Designing a nanobody against a Saccharopolyspora zinc finger

The surface this nanobody covers on its target, a zinc-finger protein from Saccharopolyspora, combines helices, short strands and loops, with hydrophobic patches set among charged side chains. All structures and binding outcomes here are computed, and none has been measured in an assay.

Target sequence: MFGISSVGPVVYWRPHGGRRHALWPPELPRAGQTRETVCGGTITLADPSEVDWLDPTCEFCMAKARELRDARERGPE

Starting binder: EVQLVESGGGLVQAGGFLRLSCELRGSISGSYVNAWFRQAPGKEREFVAGMDDKTYYREFVKGRFTISRDNAKSTVYLQMSSLKPEDTAIYFCARFKLLEGGKADYPEEYWGRGTQVTVSS

The two are predicted to dock like this:
Amino acid sequence: MFGISSVGPVVYWRPHGGRRHALWPPELPRAGQTRETVCGGTITLADPSEVDWLDPTCEFCMAKARELRDARERGPE
Amino acid sequence: EVQLVESGGGLVQAGGFLRLSCELRGSISGSYVNAWFRQAPGKEREFVAGMDDKTYYREFVKGRFTISRDNAKSTVYLQMSSLKPEDTAIYFCARFKLLEGGKADYPEEYWGRGTQVTVSS
């Protein structure tokens, strides 16, 4: 791919175990993968239902995602 | 200055009913899901019911609870019937964005302070 025209999301999210977790690193998630969460867990991804996307957000993942978004907005300095 | 205010909680006998209300004070731009969550003593907060153009219900309340809204009053309701002691919890209303395919920098969520529902046997 020639040139980067946009920046992808800071993190990708997936519901698991009743909560929505942020995945790390920020690579496109696929069902069947085993991925690490920013809260220190390891989850095996599934195809979430519509209702699963309405689970509460993991508080640690939320805080970390905000930190990452804020760092991106300040720039690399 | 955005505030979600719940009301309508209380003590009720098993098999009874309650109607919870959630009024938005202030304004929020964009499209949000209106939702109810609950947190029982010693348990984590869990999704109960939500709506945008569609309605969504967790299985444990399907057929017993109904979510609805009155946009003119900026108010969302949870009609609860056939209440059981295990429905005892603090009920929170919330407005938040769906994570479309998990593609968000972070979720935006607004929460009320909660209203207690106690169902005695």

Numbering runs sequentially along each chain, without an antibody scheme. Every swap is in the binder, and each mutant is made from and compared with the best design so far.

1. True or false: G102L, in CDR3, is predicted to cost some binding. True, it does. Glycine's backbone hydrogen bond with target W13 disappears, and leucine only grazes target Y12. Binder K103 and E109 also lose packing, suggesting that this arrangement of the loop accommodates leucine poorly.

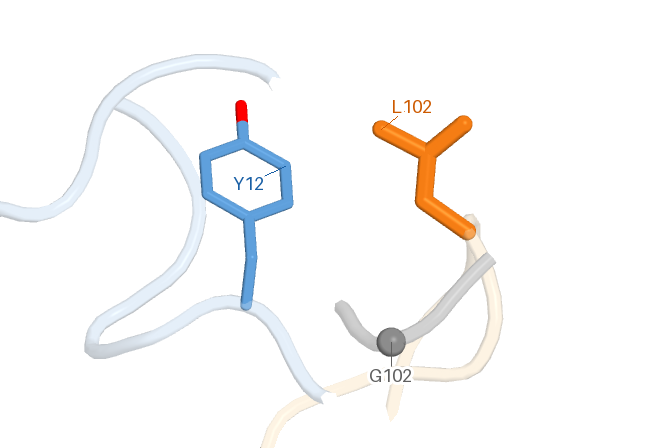
G102L near target Y12, with the old binder laid onto the new pose; close-ups show old side chains gray, new ones orange and target residues blue. Only one of the repeated predictions is pictured each time, with dashes for its possible hydrogen bonds; the discussion ignores those that don't recur across predictions.

2. Would ordering Y56F and R58L in CDR2, with L99F in CDR3, give a better binder? No, a worse one is predicted. The original residues pack on target E50, L54, V51, W13, R20 and W53, and binder R58 forms salt bridges with target D52 and D55. The mutant cannot be placed reliably, and no single swap can be blamed.

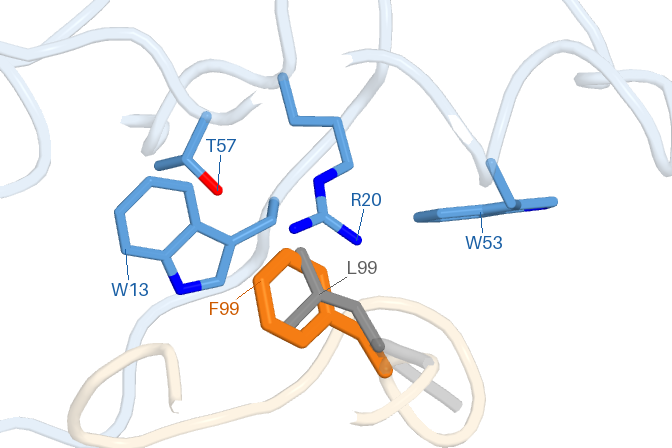
L99F with target W13, R20, W53 and T57.

3. What is the expected effect of L99M, E100A and D105G together in CDR3? They are expected to enhance binding, and all three carry forward. Position 99 stops packing on the target, while 100 has no stable contact before or after. Position 105 trades its contacts with target V10 and R72 for backbone hydrogen bonds with target V11 and W13. Binder K103 takes over from G102 in pairing with the W13 backbone. Glycine's flexibility may permit this rearrangement, but its contribution is not isolated.

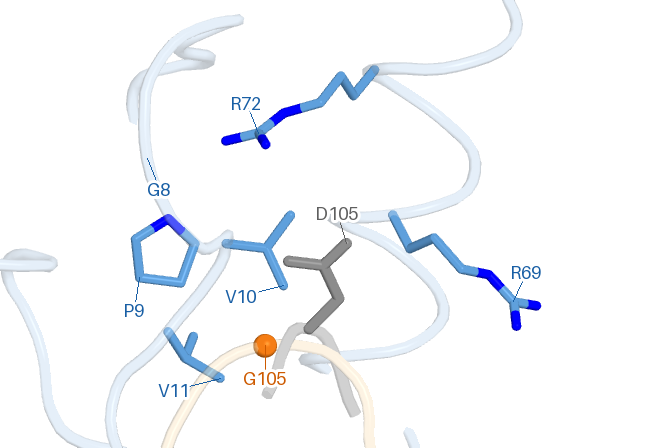
D105G with target P9, V10, V11 and R72.

4. In a word or two, what is the predicted binding consequence of V33W in CDR1? Steep decline. Valine now only brushes target L54, and with tryptophan no trustworthy pose emerges. The large ring probably does not fit there.

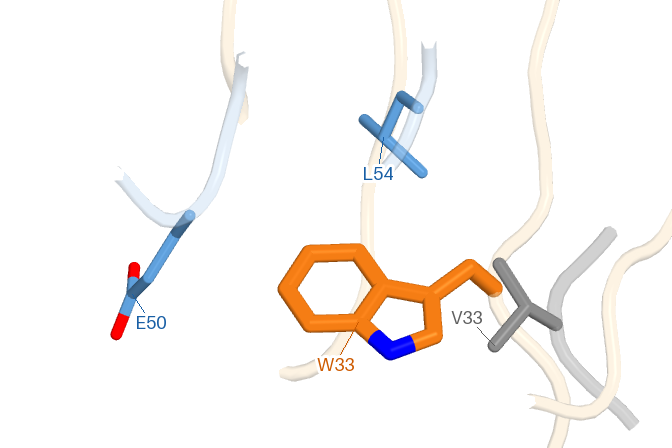
V33W with target E50 and L54.

5. True or false: G102L, made in the current design, is predicted to cost binding. False; it gains binding and is kept. Glycine now scarcely contacts target W13, whereas leucine packs on target R20 and hydrogen-bonds to it through the backbone. The same swap hurt in mutant 1, so the difference likely lies in the rearranged loop, where position 102 has no W13 bond to lose.

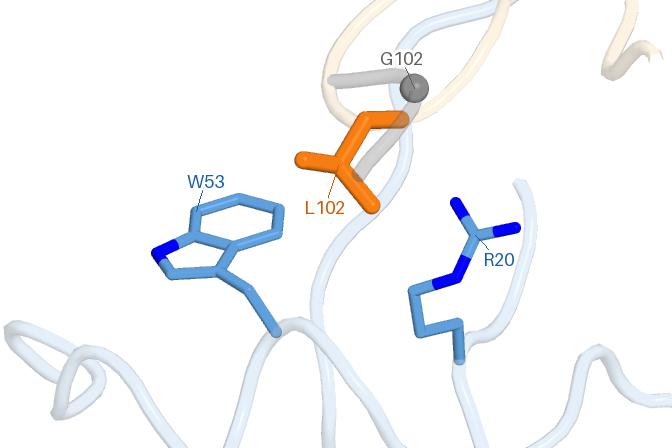
G102L with target R20 and W53.

6. Would ordering G105L improve the binder? No, the prediction is much worse. Glycine's backbone bonds to target V11 and W13, and the leucine mutant has no dependable pose. This close backbone approach probably leaves little room for a side chain.

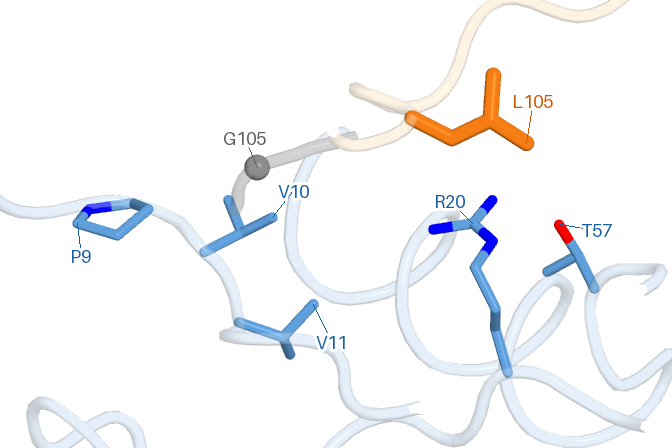
G105L, laid onto the earlier design's pose, with target P9, V10 and V11.

7. What should Y56F alone do to binding? It is expected to diminish it. Both rings pack on target E50 and L54, so the contacts do not explain the loss. Tyrosine's hydroxyl may suit the polar surroundings of E50.

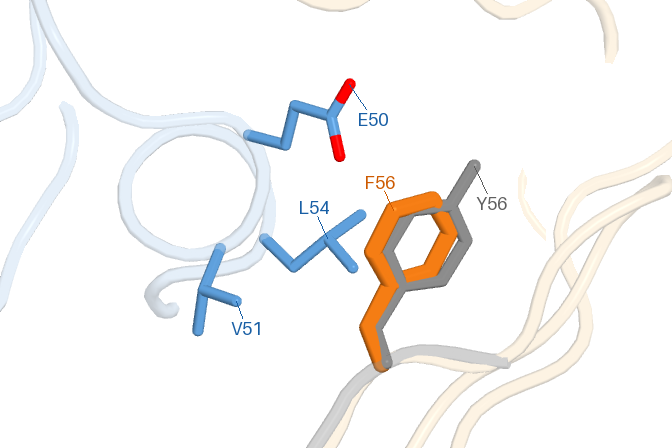
Y56F with target E50, V51 and L54.

8. How would you sum up the modelled effect of R58I on binding? A large decline. Arginine packs on target V51 and makes salt bridges with target D52 and D55, while isoleucine holds no lasting contact. Binder Y56 picks up V51, but that apparently cannot replace a positive charge against the acidic pair.

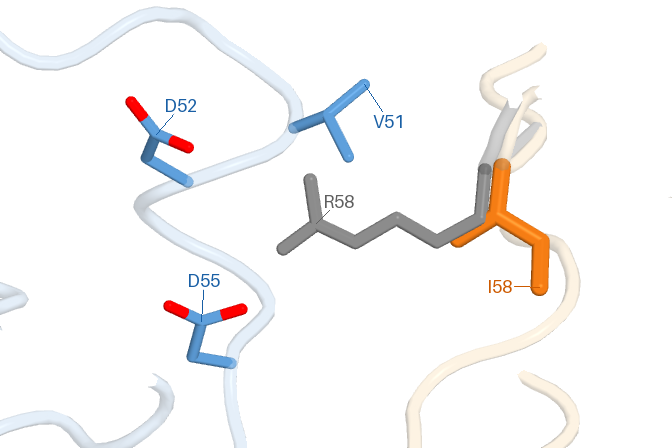
R58I with target V51, D52 and D55.

9. True or false: Y106W, in CDR3, is predicted to cost binding. True, a great deal. Tryptophan keeps tyrosine's packing on the target helix at M62, A65, R66 and R69, but drops the hydrogen bond to R66. That bond need not be the cause, since the larger ring may simply sit poorly against the helix.

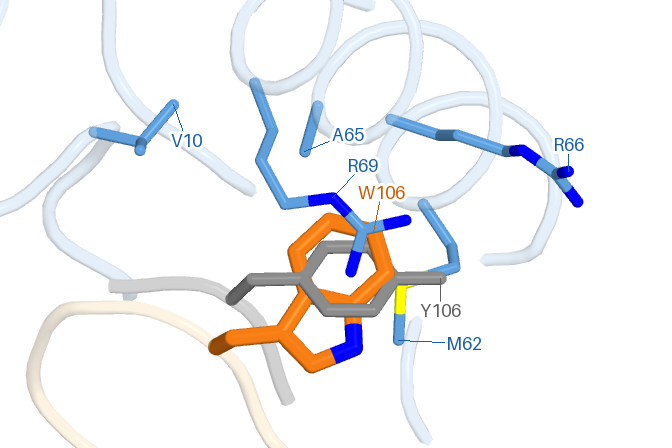
Y106W with target M62, A65, R66 and R69.

10. Would ordering K54S, K103L and Y106W together give a better binder? No, a far worse one is predicted. Binder K54 in CDR2 had a salt bridge with target E50, K103 held target W13 and W53, and Y106 lay against the helix. The new pose is too uncertain to read. Y106W is damaging alone, so the other swaps cannot be judged.

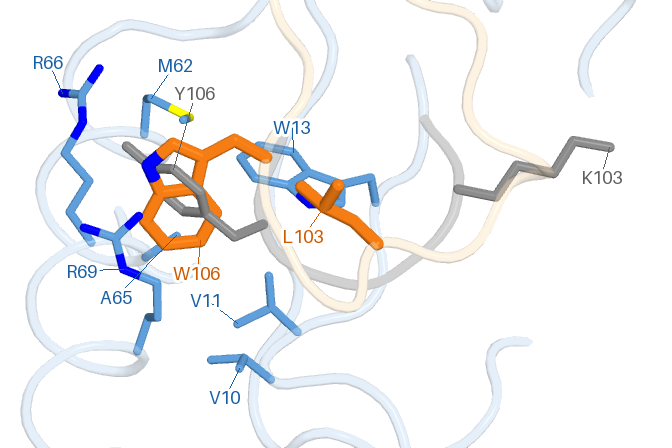
Y106W and K103L with target W13, M62, A65, R66 and R69.

11. What effect is expected from A104L in CDR3? It is expected to diminish binding sharply. Alanine packs on target P9 and Y12, whereas leucine only skims target V10 and V11, and binder Y106 loses target M62. Leucine's branched shape may push the loop out of place.

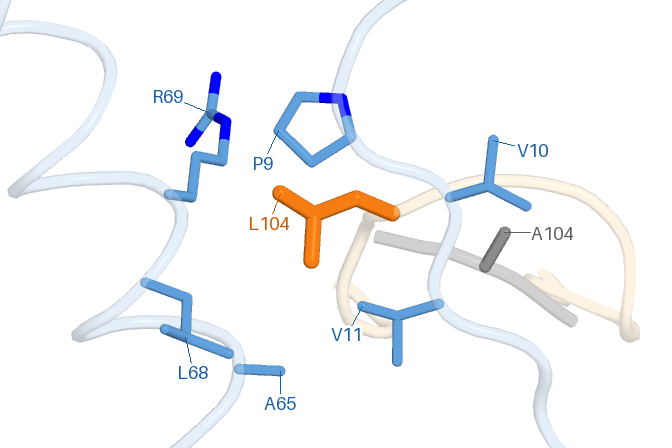
A104L with target P9, V10 and V11, the old binder laid onto the new pose.

12. What is the predicted binding consequence of G101P in CDR3? Decline. Glycine makes a backbone hydrogen bond to target R20, while proline just brushes R20 and W13. Proline restricts backbone angles and lacks an amide hydrogen, either of which could break that bond.

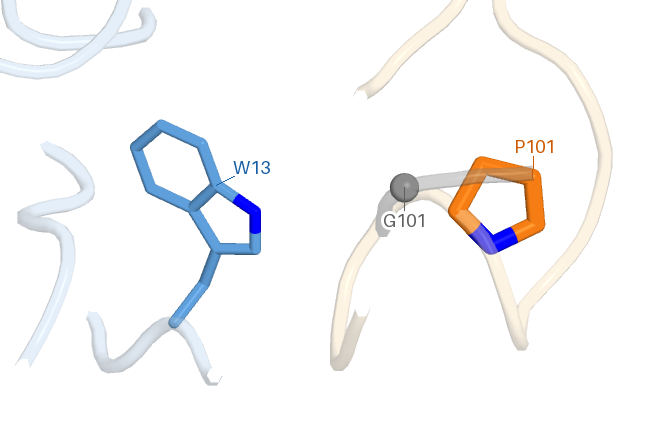
G101P with target W13.

13. True or false: K103W is predicted to cost binding. True, and heavily. Tryptophan retains lysine's backbone bond with target W13 and its packing on target W53, and even adds packing on target Y12. The contacts leave the loss unexplained, though bulk or the missing charge could matter.

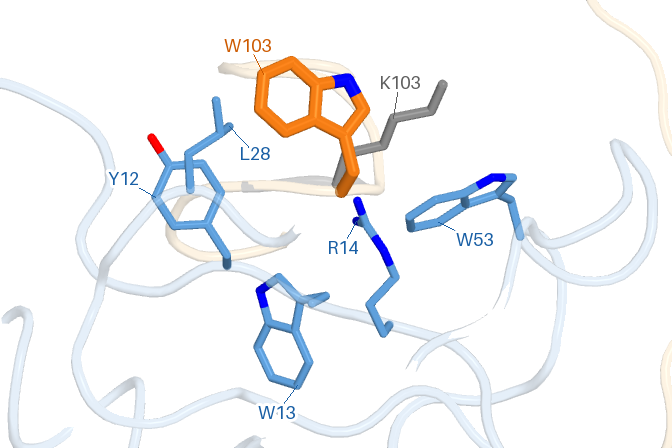
K103W with target Y12, W13 and W53.

14. Would ordering Y56M, R58K and G105D give a better binder? No, it is modelled as much worse. The swaps replace the ring on target E50 and L54, the arginine at target D52 and D55, and the glycine at target V11 and W13. No convincing pose remains, and their separate effects are unknown.

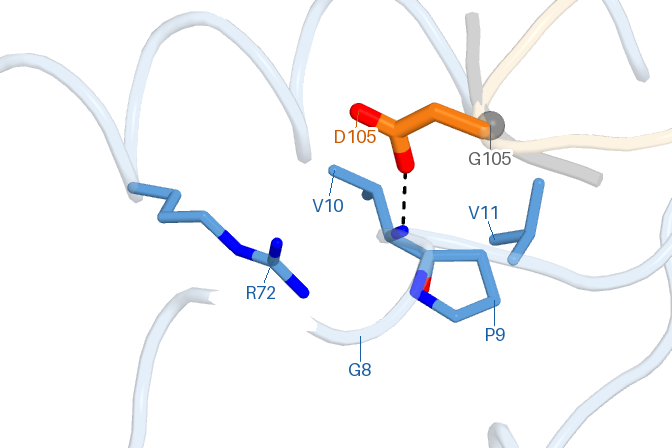
G105D with target P9, V10, V11 and R72.

15. What is the expected effect of K103M? It should diminish binding. Methionine preserves the backbone bond with target W13 and the packing on target W53, so again the contacts give no answer. Both it and tryptophan remove a positive charge, hinting that lysine offers more than its shape.

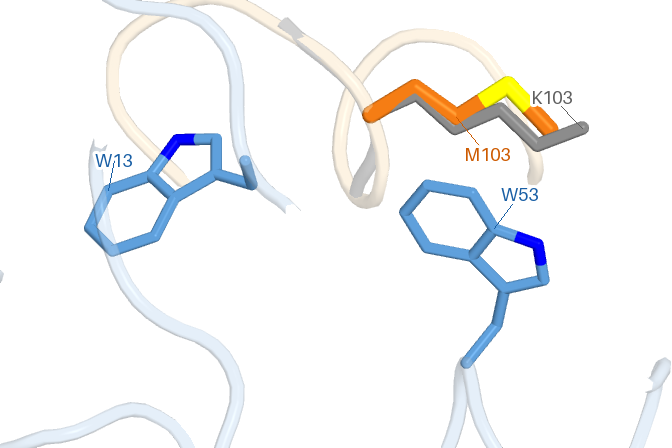
K103M with target W13 and W53.

16. What does Y106V do to predicted binding? Improvement, and the swap is kept. Valine still packs on target A65, R66 and R69, but gives up M62 and the hydrogen bond to R66. Binder E109 now packs on M62, and binder F96 and M99 on target L54. A compact side chain may let the loop settle better, which also fits tryptophan's poor showing.

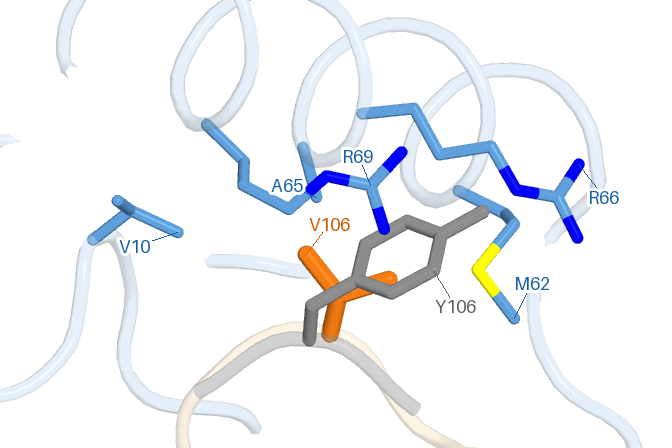
Y106V with target M62, A65, R66 and R69.

17. True or false: A104M is predicted to cost binding. False; binding is about the same, and alanine stays. Methionine packs on target P9 and Y12 just as alanine does. Its flexible, unbranched chain may adapt where leucine's could not.

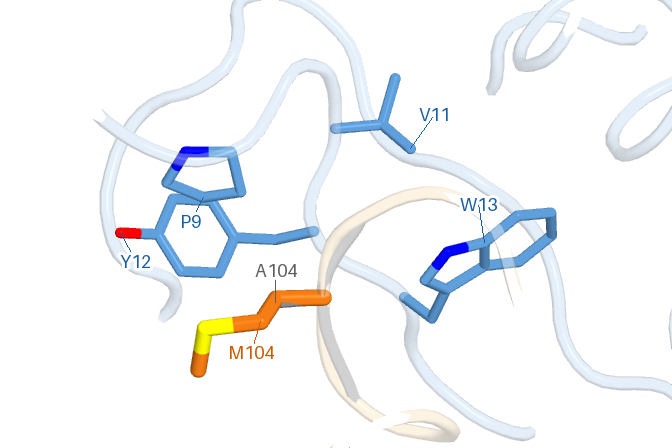
A104M with target P9, V11, Y12 and W13.

The best design overall is mutant 16, carrying L99M, E100A, G102L, D105G and Y106V. It is predicted to bind far better than the starting nanobody, with a confidently modelled interface.

Final binder: EVQLVESGGGLVQAGGFLRLSCELRGSISGSYVNAWFRQAPGKEREFVAGMDDKTYYREFVKGRFTISRDNAKSTVYLQMSSLKPEDTAIYFCARFKLMAGLKAGVPEEYWGRGTQVTVSS

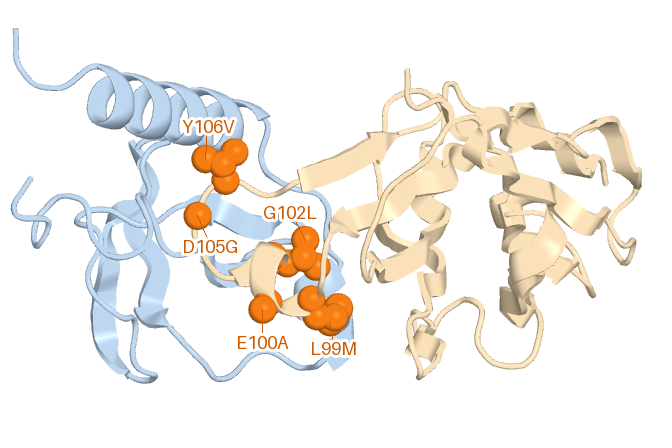
The final complex, with the target pale blue, the binder pale orange and side chains that differ from the start as orange spheres.

What does this target want from a binder? The predictions favor a CDR3 that pairs its backbone with target V11 and W13, using lysine at 103 and glycine at 105. In that arrangement they favor glycine at 101 and leucine at 102 beside target R20, alanine or methionine at 104 against target P9 and Y12, and compact valine at 106 on the helix.

In CDR2 they favor tyrosine at 56 on target E50 and L54, and arginine at 58 for target D52 and D55. Other contacts in the final model were not tested singly: binder F37, F47, F96 and M99 surround target L54, while binder E44, K54 and E109 form salt bridges with target R19, E50 and R20, respectively.

The predictions disfavor tryptophan at 33, 103 or 106, leucine at 104 or 105, proline at 101, phenylalanine at 56, and removing the positive charge at 58 or 103.